# Side-chain changes in a minibinder against a perlucin-like protein

The site on this perlucin-like protein (montium subgroup) poses a mixed chemical problem. Valines, leucines and aromatic rings on its strands lie beside polar loops, charged residues and a helix bearing a methionine. A binder has to cover the nonpolar surface while accommodating the polar groups around it.

Target sequence: MFRVCSLLVVLLSLSYLSEASKDSYKLVNVTSKYLLHNGNSLYYIDERSENWYVARKSCESMGFNLISFETIEEFNAINRFMDATGATKGYWTSGTDFIHLGHHAWFPNGISVPSELWGVSQPDNKNGQEHCDSFRYRGTYKMNDEPCTVKYFYVCELNLTP

Starting binder, 75 residues in three helices: MSLEEKAREAARELEELAKTHLNGAQVKLIKELLEEVSSGESASGNSEADRRELLAFLRRLIARIARERAERRRR

Predicted starting complex, target first:
Amino acid sequence: MFRVCSLLVVLLSLSYLSEASKDSYKLVNVTSKYLLHNGNSLYYIDERSENWYVARKSCESMGFNLISFETIEEFNAINRFMDATGATKGYWTSGTDFIHLGHHAWFPNGISVPSELWGVSQPDNKNGQEHCDSFRYRGTYKMNDEPCTVKYFYVCELNLTP
Amino acid sequence: MSLEEKAREAARELEELAKTHLNGAQVKLIKELLEEVSSGESASGNSEADRRELLAFLRRLIARIARERAERRRR
Repeated sequence: MFRVCSLLVVLLSLSYLSEASKDSYKLVNVTSKYLLHNGNSLYYIDERSENWYVARKSCESMGFNLISFETIEEFNAINRFMDATGATKGYWTSGTDFIHLGHHAWFPNGISVPSELWGVSQPDNKNGQEHCDSFRYRGTYKMNDEPCTVKYFYVCELNLTP
Repeated sequence: MSLEEKAREAARELEELAKTHLNGAQVKLIKELLEEVSSGESASGNSEADRRELLAFLRRLIARIARERAERRRR
């Protein structure tokens, strides 16, 4: 009785962890620069260093937008992929407070940047000059507000589901 | 049809759209990704199932571009 119950708990726990790990935000690595999620979202990782304005325009020129992280699952999956690349430079997102100063939201959809994505004491709008949002500075899984003129890498996102 | 033949069909559809006011950067992106569909057992290591998923995505994207162009012509 006890030995069977212990085995069932272990087997159920392993099955649960395996399913959660497998299904929690699958990214298909198409190339070193392109990731596909669920046949609906394509991510493009551009490691040309650009200010936020040029990065946004570059994504838009391909029919993409700068990436938005509407869930922690998406954020963690992209960061885990980038761990494998060894990248240490920060990446631009679509996050900005241009519409409402001090209120960071994804451009253009206007959904608030989730509070759990920010680094400690961020966003801090240092010197009143930080209105654009980046992630992965020095390989961290955290977002930071930055001067929009700083040159970073960037991630574009195209979603076929409206 | 093989994945290679399906990818070539999608590439022909893209070429026809590209004769009209298509964004050159977007055309380049789609062509690059269609080559990944056709590569078989490539250096990328993508499974046939993953390449099928990519092809389905690319055909949906091409179709969306075609619809958007048709809408602009009616305006």

All complexes described here were modelled, and the binding outcomes drawn from them are predictions, not measurements. Each round changed the binder and compared the result with the template, the best design up to that point.

## Round 1

With Gln26Asn + Leu33Phe + Arg64Glu, the modelled interface deteriorated sharply, and the starting design remained the template. Binder Gln26 had rested on target Met62 and hydrogen-bonded to its backbone, Leu33 had lain against target Tyr34, and Arg64 against target Leu160. The variant could not be placed reliably, so the effects of a shorter amide, a bulkier ring and a reversed charge could not be separated.

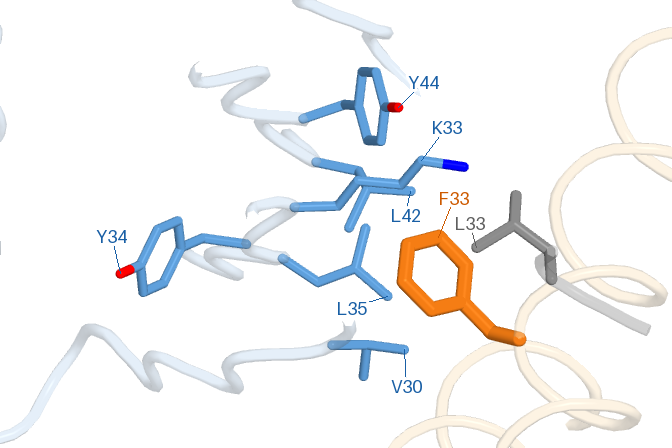
Leu33Phe near target Val30, Tyr34 and Leu42, with the old side chain in gray, the new one in orange and target residues in blue. Here and below, any dashes link polar atoms that lie close in one sampled model; only those that persist from model to model count as bonds in the text.

## Round 2

Asn46Asp left predicted binding about the same and was not kept. Asn46, in a binder loop, had hydrogen-bonded to the backbone of target Asn29 and Val30, whereas aspartate made no persistent contact. Those bonds apparently contributed little.

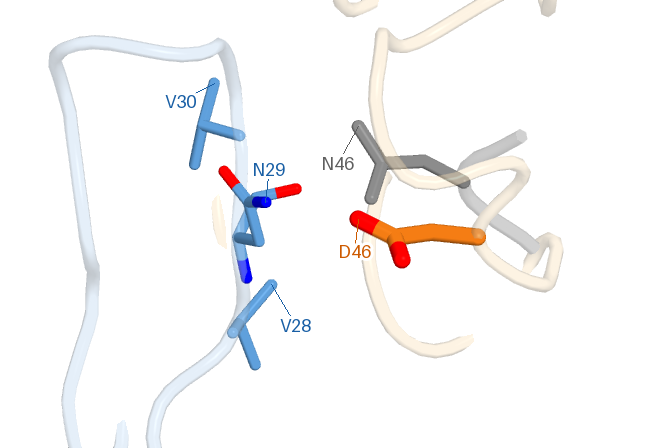
Asn46Asp beside target Val28, Asn29 and Val30.

## Round 3

Ala25Arg + Asn46Leu was predicted to bind more tightly and became the template. On binder helix 2, Arg25 retained alanine's contact with target Met62 and added a hydrogen bond to target Ser61, despite approaching the like charge of target Arg48. Leu46 exchanged the loop's backbone hydrogen bonds for nonpolar contact with target Val30. Elsewhere, binder Asp50 gained a salt bridge to target Lys26. Either change, or both, could have supplied the gain.

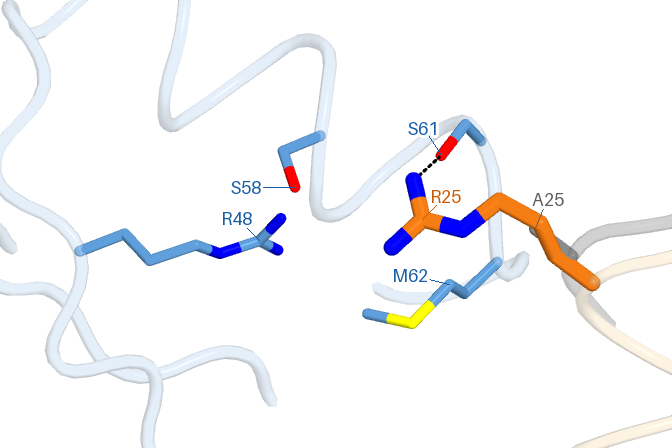
Ala25Arg with target Arg48, Ser58, Ser61 and Met62.

## Round 4

Glu53Leu + Phe57Ser caused a large deterioration in the modelled interface and was discarded. On binder helix 3, Phe57 had covered a broad target patch including Leu36, Leu42, Leu158 and Leu160. Serine instead hydrogen-bonded to target His37 and the Gly39 backbone. Leu53 only grazed target His37, giving up glutamate's packing and its bonds to the target backbone at Asn38 and Gly39. Uncovering the leucine patch was a plausible cause, although the two changes were not tested apart.

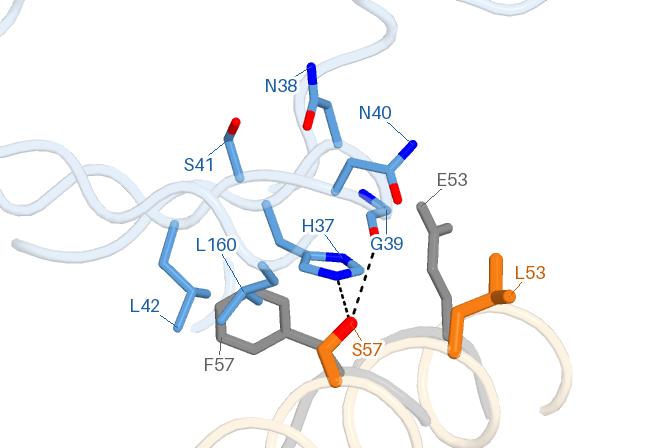
Phe57Ser and Glu53Leu near target His37, Gly39, Leu42 and Leu160.

## Round 5

Arg60His was predicted to bind far more weakly and was rejected. From binder helix 3, arginine had hydrogen-bonded to target Asn40 and to the backbone of target Gly39 and Leu160. Histidine kept only the packing against Leu160. This single change suggested that the position needed arginine's reach and multiple hydrogen-bond donors to bridge two target loops.

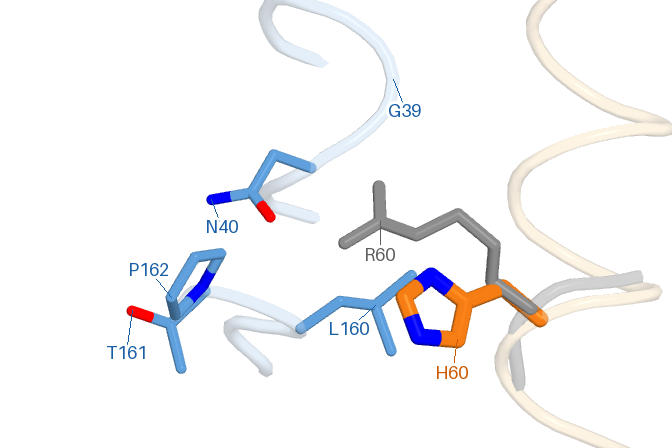
Arg60His with target Gly39, Asn40, Leu160 and Pro162.

## Round 6

Glu36Val made no appreciable difference to the modelled interface, and the template stood. Glutamate on binder helix 2 had touched target Val30 and Thr31, while the shorter valine reached only Val30. The salt bridge from binder Asp50 to target Lys26 also disappeared, so neither lost contact seemed essential.

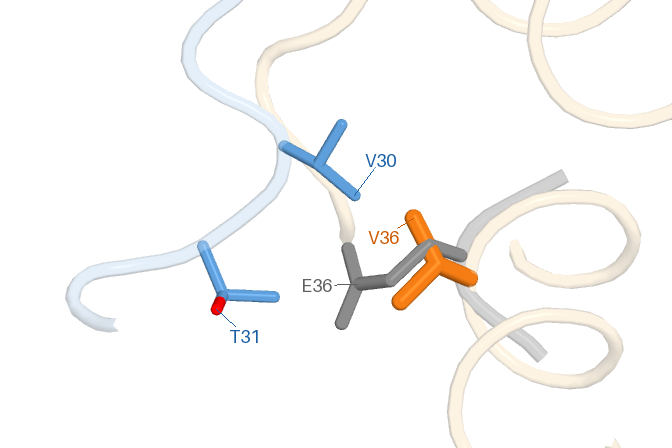
Glu36Val beside target Val30 and Thr31.

## Round 7

The modelled interface improved with Gln26Leu, which was carried forward. Leucine gave up glutamine's hydrogen bond to the backbone of target Met62 but still lay against that residue, and a nonpolar side chain probably suited the methionine better.

The neighbouring contacts also rearranged. Binder Arg25 left target Ser61, forming a hydrogen bond to target Tyr44 and a salt bridge to target Asp46, while binder Asn23 gained a bond to Ser61. Part of the benefit may therefore have been indirect. It came despite the loss of the bridge between binder Asp50 and target Lys26.

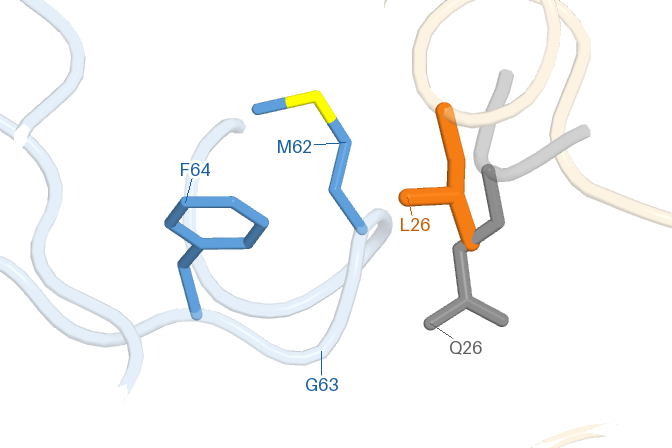
Gln26Leu with target Met62, Gly63 and Phe64.

## Round 8

For Asn23Pro + Glu53Asp, predicted binding was essentially unchanged, and neither change was retained. Proline in the binder loop could not reproduce Asn23's hydrogen bonds to target Ser61. The shorter Asp53 lost the bond to the target Gly39 backbone and only brushed target Leu36. Binder Phe57 gained contact with target Leu158, which may have offset these losses.

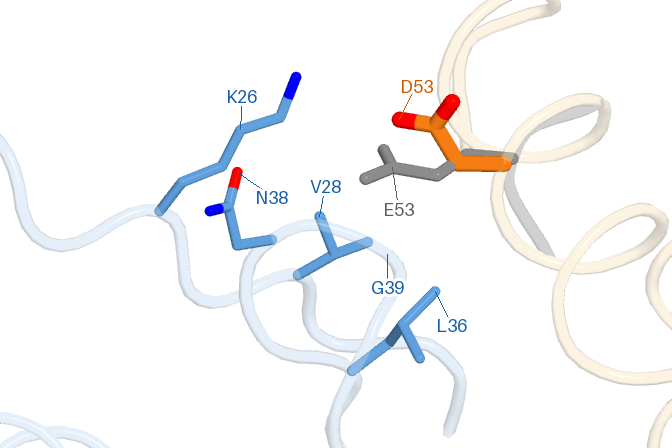
Glu53Asp near target Leu36, Asn38 and Gly39.

## Round 9

Leu14Phe + Leu22Val + Glu35Arg neither improved nor weakened the modelled interface appreciably, and was set aside. These binder positions, in helix 1, the following loop and helix 2, had no lasting target contact before or after. New packing between binder Glu32 and target Tyr34 brought no evident benefit.

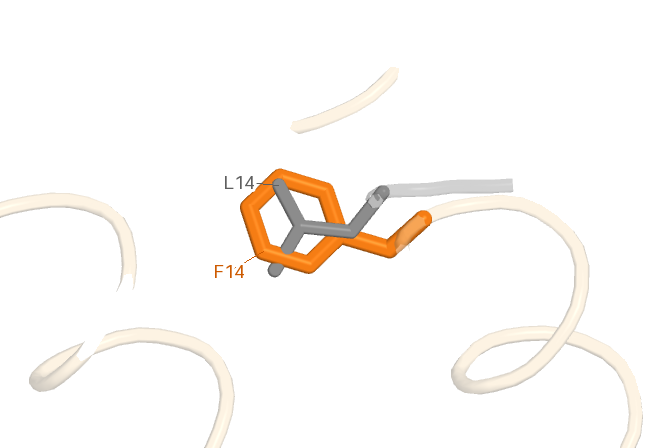
Leu14Phe, with no target residue near enough to be drawn.

## Round 10

Much weaker binding was predicted for Phe57Gly + Leu61Lys, so the template was kept. Glycine removed the ring that had covered target Leu36, Leu42 and Leu160. Lys61 retained leucine's contact with target Leu158 but lost target Leu160, and brought a charge to a nonpolar surface. The binder shifted, and its Arg25 lost target Tyr44 and Asp46. Hydrophobic packing by helix 3 thus appeared to help position helix 2 as well.

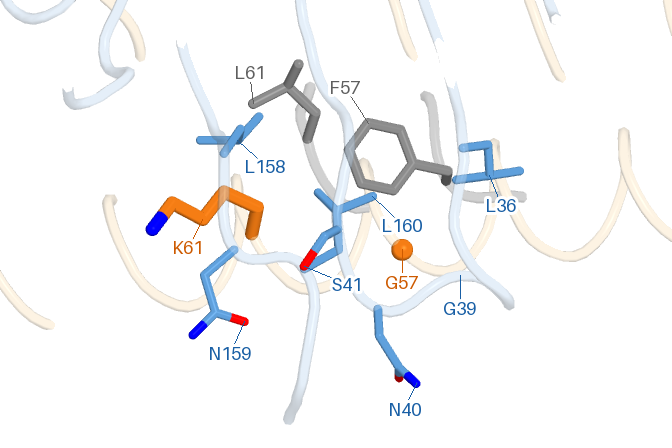
Phe57Gly and Leu61Lys near target Leu36, Asn40, Leu158 and Leu160.

## Round 11

Ser44Leu + Leu61Ile + Arg64Trp made the modelled interface much worse and was dropped. In the binder loop, Leu44 traded serine's hydrogen bonds to the backbone of target Asn29 and Val30 for packing on target Val30 and Thr31. Ile61 still touched target Leu158, but neither it nor Trp64 kept its predecessor's contact with target Leu160. Poorer coverage of that leucine was one possible explanation, suggesting that shape mattered as well as hydrophobicity.

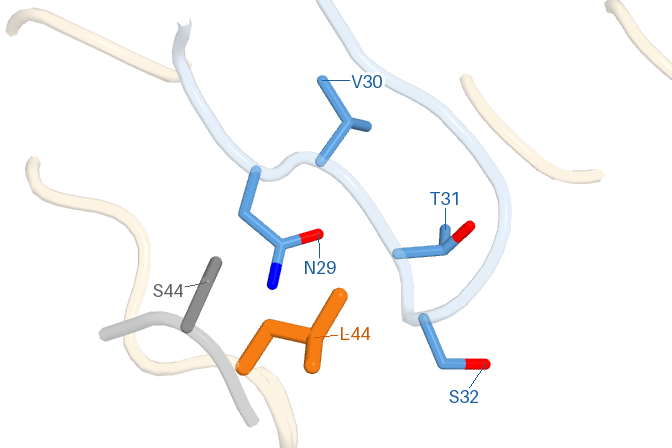
Ser44Leu beside target Asn29, Val30, Thr31 and Ser32.

## Round 12

After Glu16Arg + Glu36Val, predicted binding held steady and the template was unchanged. Position 16, on binder helix 1, stayed clear of the target with either charge. Val36 again kept target Val30 and lost Thr31, consistent with the tolerance seen in round 6.

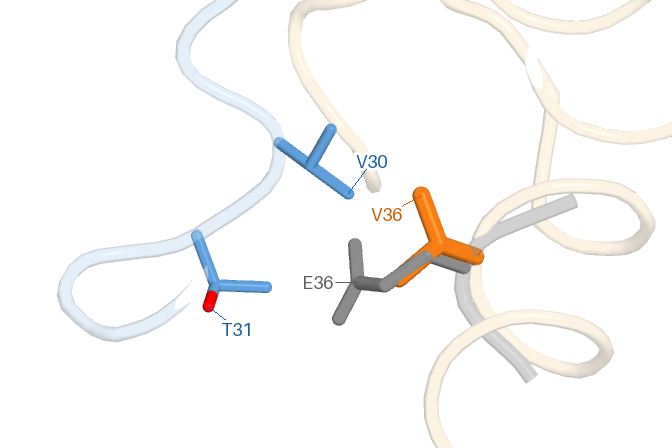
Glu36Val with target Val30 and Thr31.

## Round 13

Glu4Lys + Arg8Glu had little effect on the modelled interface and was not adopted. Both charge reversals lay on binder helix 1, without stable target contacts. Hydrogen bonds from binder Asn23 to target Ser61 and from binder Ser44 to the target Val30 backbone were lost at no clear cost.

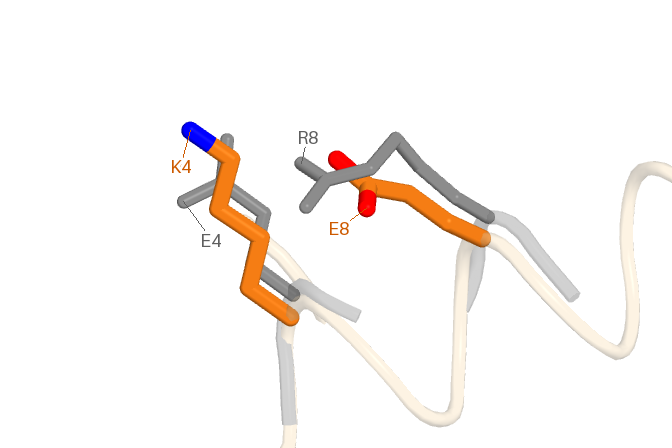
Glu4Lys and Arg8Glu, with no target residue close enough to appear.

## Round 14

The modelled interface deteriorated greatly with Arg25Phe + Ser42Lys + Arg64Trp, and the variant was rejected. Phe25 still lay on target Met62 but could not replace arginine's hydrogen bonds to target Tyr44 and Ser58 or its salt bridge to target Asp46. Lys42 lost serine's marginal contact with target Val30, and Trp64 again failed to engage target Leu160. Binder Leu26 also came away from Met62. Loss of the polar network was a likely contributor, but tryptophan, shared with round 11, was also suspect.

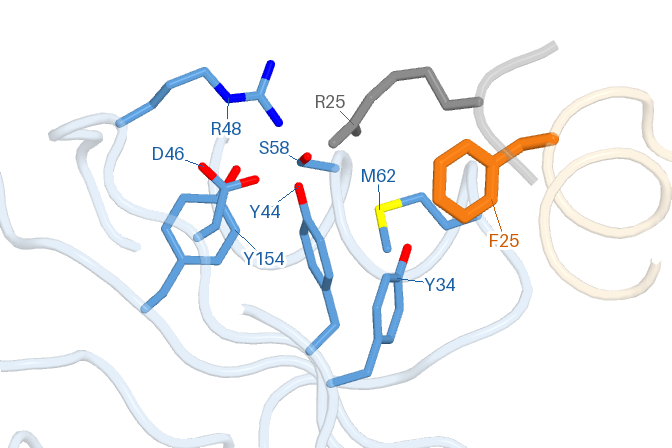
Arg25Phe among target Tyr44, Asp46, Arg48, Ser58 and Met62.

## Round 15

Glu53Asp alone was predicted to bind about as tightly as the template and was not kept. Aspartate lost the hydrogen bond to the target Gly39 backbone and made only glancing contact with that residue and target Leu36. As in round 8, binder Phe57 gained target Leu158. Glutamate's contacts therefore seemed dispensable.

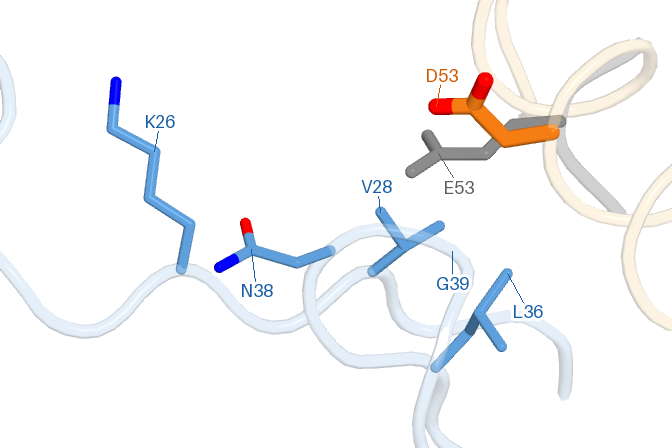
Glu53Asp beside target Leu36, Asn38 and Gly39.

## Round 16

Tighter binding was predicted for Gly24Pro + Ser39Lys + Glu53Asp, and all three changes entered the template. Asp53 behaved much as it had alone, which pointed to the other two changes or to the combination. Yet neither Pro24 nor Lys39, both on binder helix 2, held a contact with the target.

Proline may have stiffened the start of that helix, and binder Arg64 gained a hydrogen bond to the target Gly63 backbone. Binder Arg60, however, lost its packing against target Leu160, and the contacts did not clearly explain the gain.

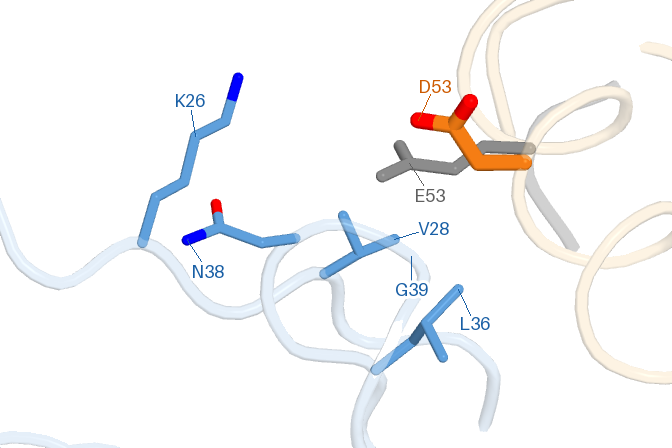
Glu53Asp with target Lys26, Val28, Leu36, Asn38 and Gly39.

## Round 17

Asp53Ala + Arg73Ala left the modelled interface comparable to that of the template, which was retained. Alanine skimmed target Leu36 and Gly39 just as aspartate had, suggesting that position 53 needed no acid. Position 73, near the end of binder helix 3, remained out of contact.

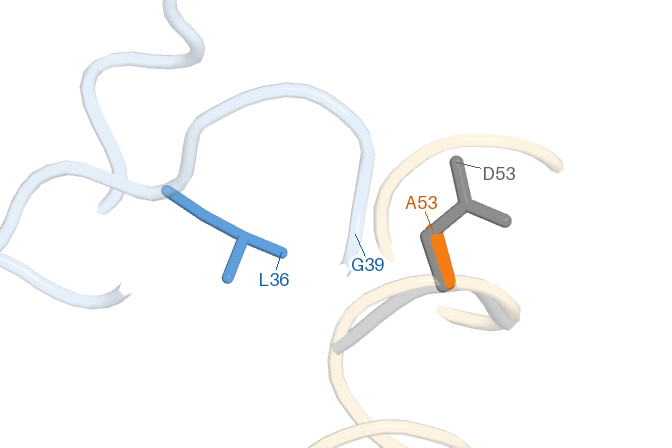
Asp53Ala beside target Leu36 and Gly39.

## Round 18

Arg25Lys + Leu33Tyr + Asp53Ser was predicted to bind much more weakly and was discarded. Lys25 preserved the positive charge but bonded to target Ser61 in place of Tyr44, Ser58 and Asp46. Leu33 had fitted against target Val30, Tyr34 and Leu42, whereas the larger tyrosine lay against Val30, Thr31 and Leu35. Ser53 formed new hydrogen bonds to target His37.

Binder Leu29 also lost target Tyr34, and binder Glu32 lost its salt bridge to target Lys33. The pattern suggested a disturbed fit along helix 2, though no single change could be blamed.

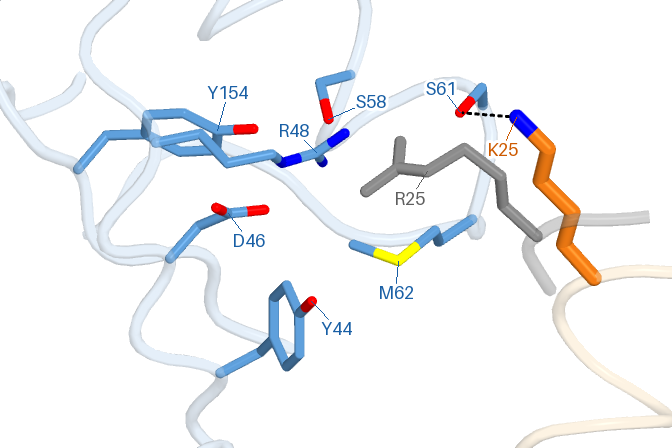
Arg25Lys among target Tyr44, Asp46, Ser58, Ser61 and Met62.

## Round 19

With Asn23Leu + Phe57Ser + Arg60Ile, the modelled interface deteriorated severely, and the template stood. The changes removed the side chains that had bonded to target Ser61, covered the leucine patch and bridged the target loops at Gly39 and Leu160. No reliable binding arrangement emerged. The result agreed with earlier losses involving binder positions 57 and 60, without isolating either.

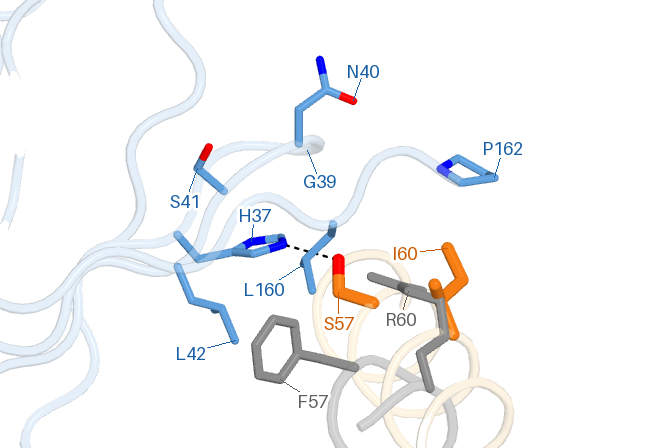
Phe57Ser and Arg60Ile near target Gly39, Asn40, Leu42 and Leu160.

## The final design

The best design was the template from round 16, carrying Gly24Pro + Ala25Arg + Gln26Leu + Ser39Lys + Asn46Leu + Glu53Asp. It was predicted to bind far more tightly than the starting design, and its interface was modelled with confidence.

Final sequence: MSLEEKAREAARELEELAKTHLNPRLVKLIKELLEEVSKGESASGLSEADRRDLLAFLRRLIARIARERAERRRR

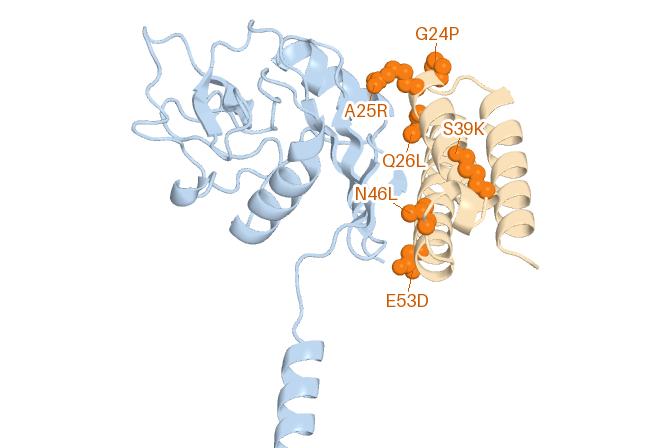
The final complex, with the target in pale blue, the binder in pale orange and side chains that differ from the start as orange spheres.

## What the target wants from a binder

On binder helix 3, the predictions favored a large hydrophobic side chain, Phe57, over target Leu36, Leu42, Leu158 and Leu160, with Leu61 beside it. They also favored long hydrogen-bond donors at the patch's edge: Arg60 for target Asn40 and nearby backbone, and, less certainly, Arg64 for target Gly63 and Leu160.

On binder helix 2, they favored Leu26 against target Met62 and Arg25 reaching target Tyr44, Asp46 and Ser58. Binder Leu29 and Leu33 covered the surface around target Tyr34, and Leu46 and Leu54 covered target Val30. Binder positions 36 and 53 and the tested sites on helix 1 appeared tolerant.

The clearest single change to avoid was histidine at binder position 60. The predictions also disfavored designs with small residues at 57, lysine or isoleucine at 61, tryptophan or glutamate at 64, aromatics at 33, or phenylalanine or lysine at 25, although each of these was tested only alongside other changes.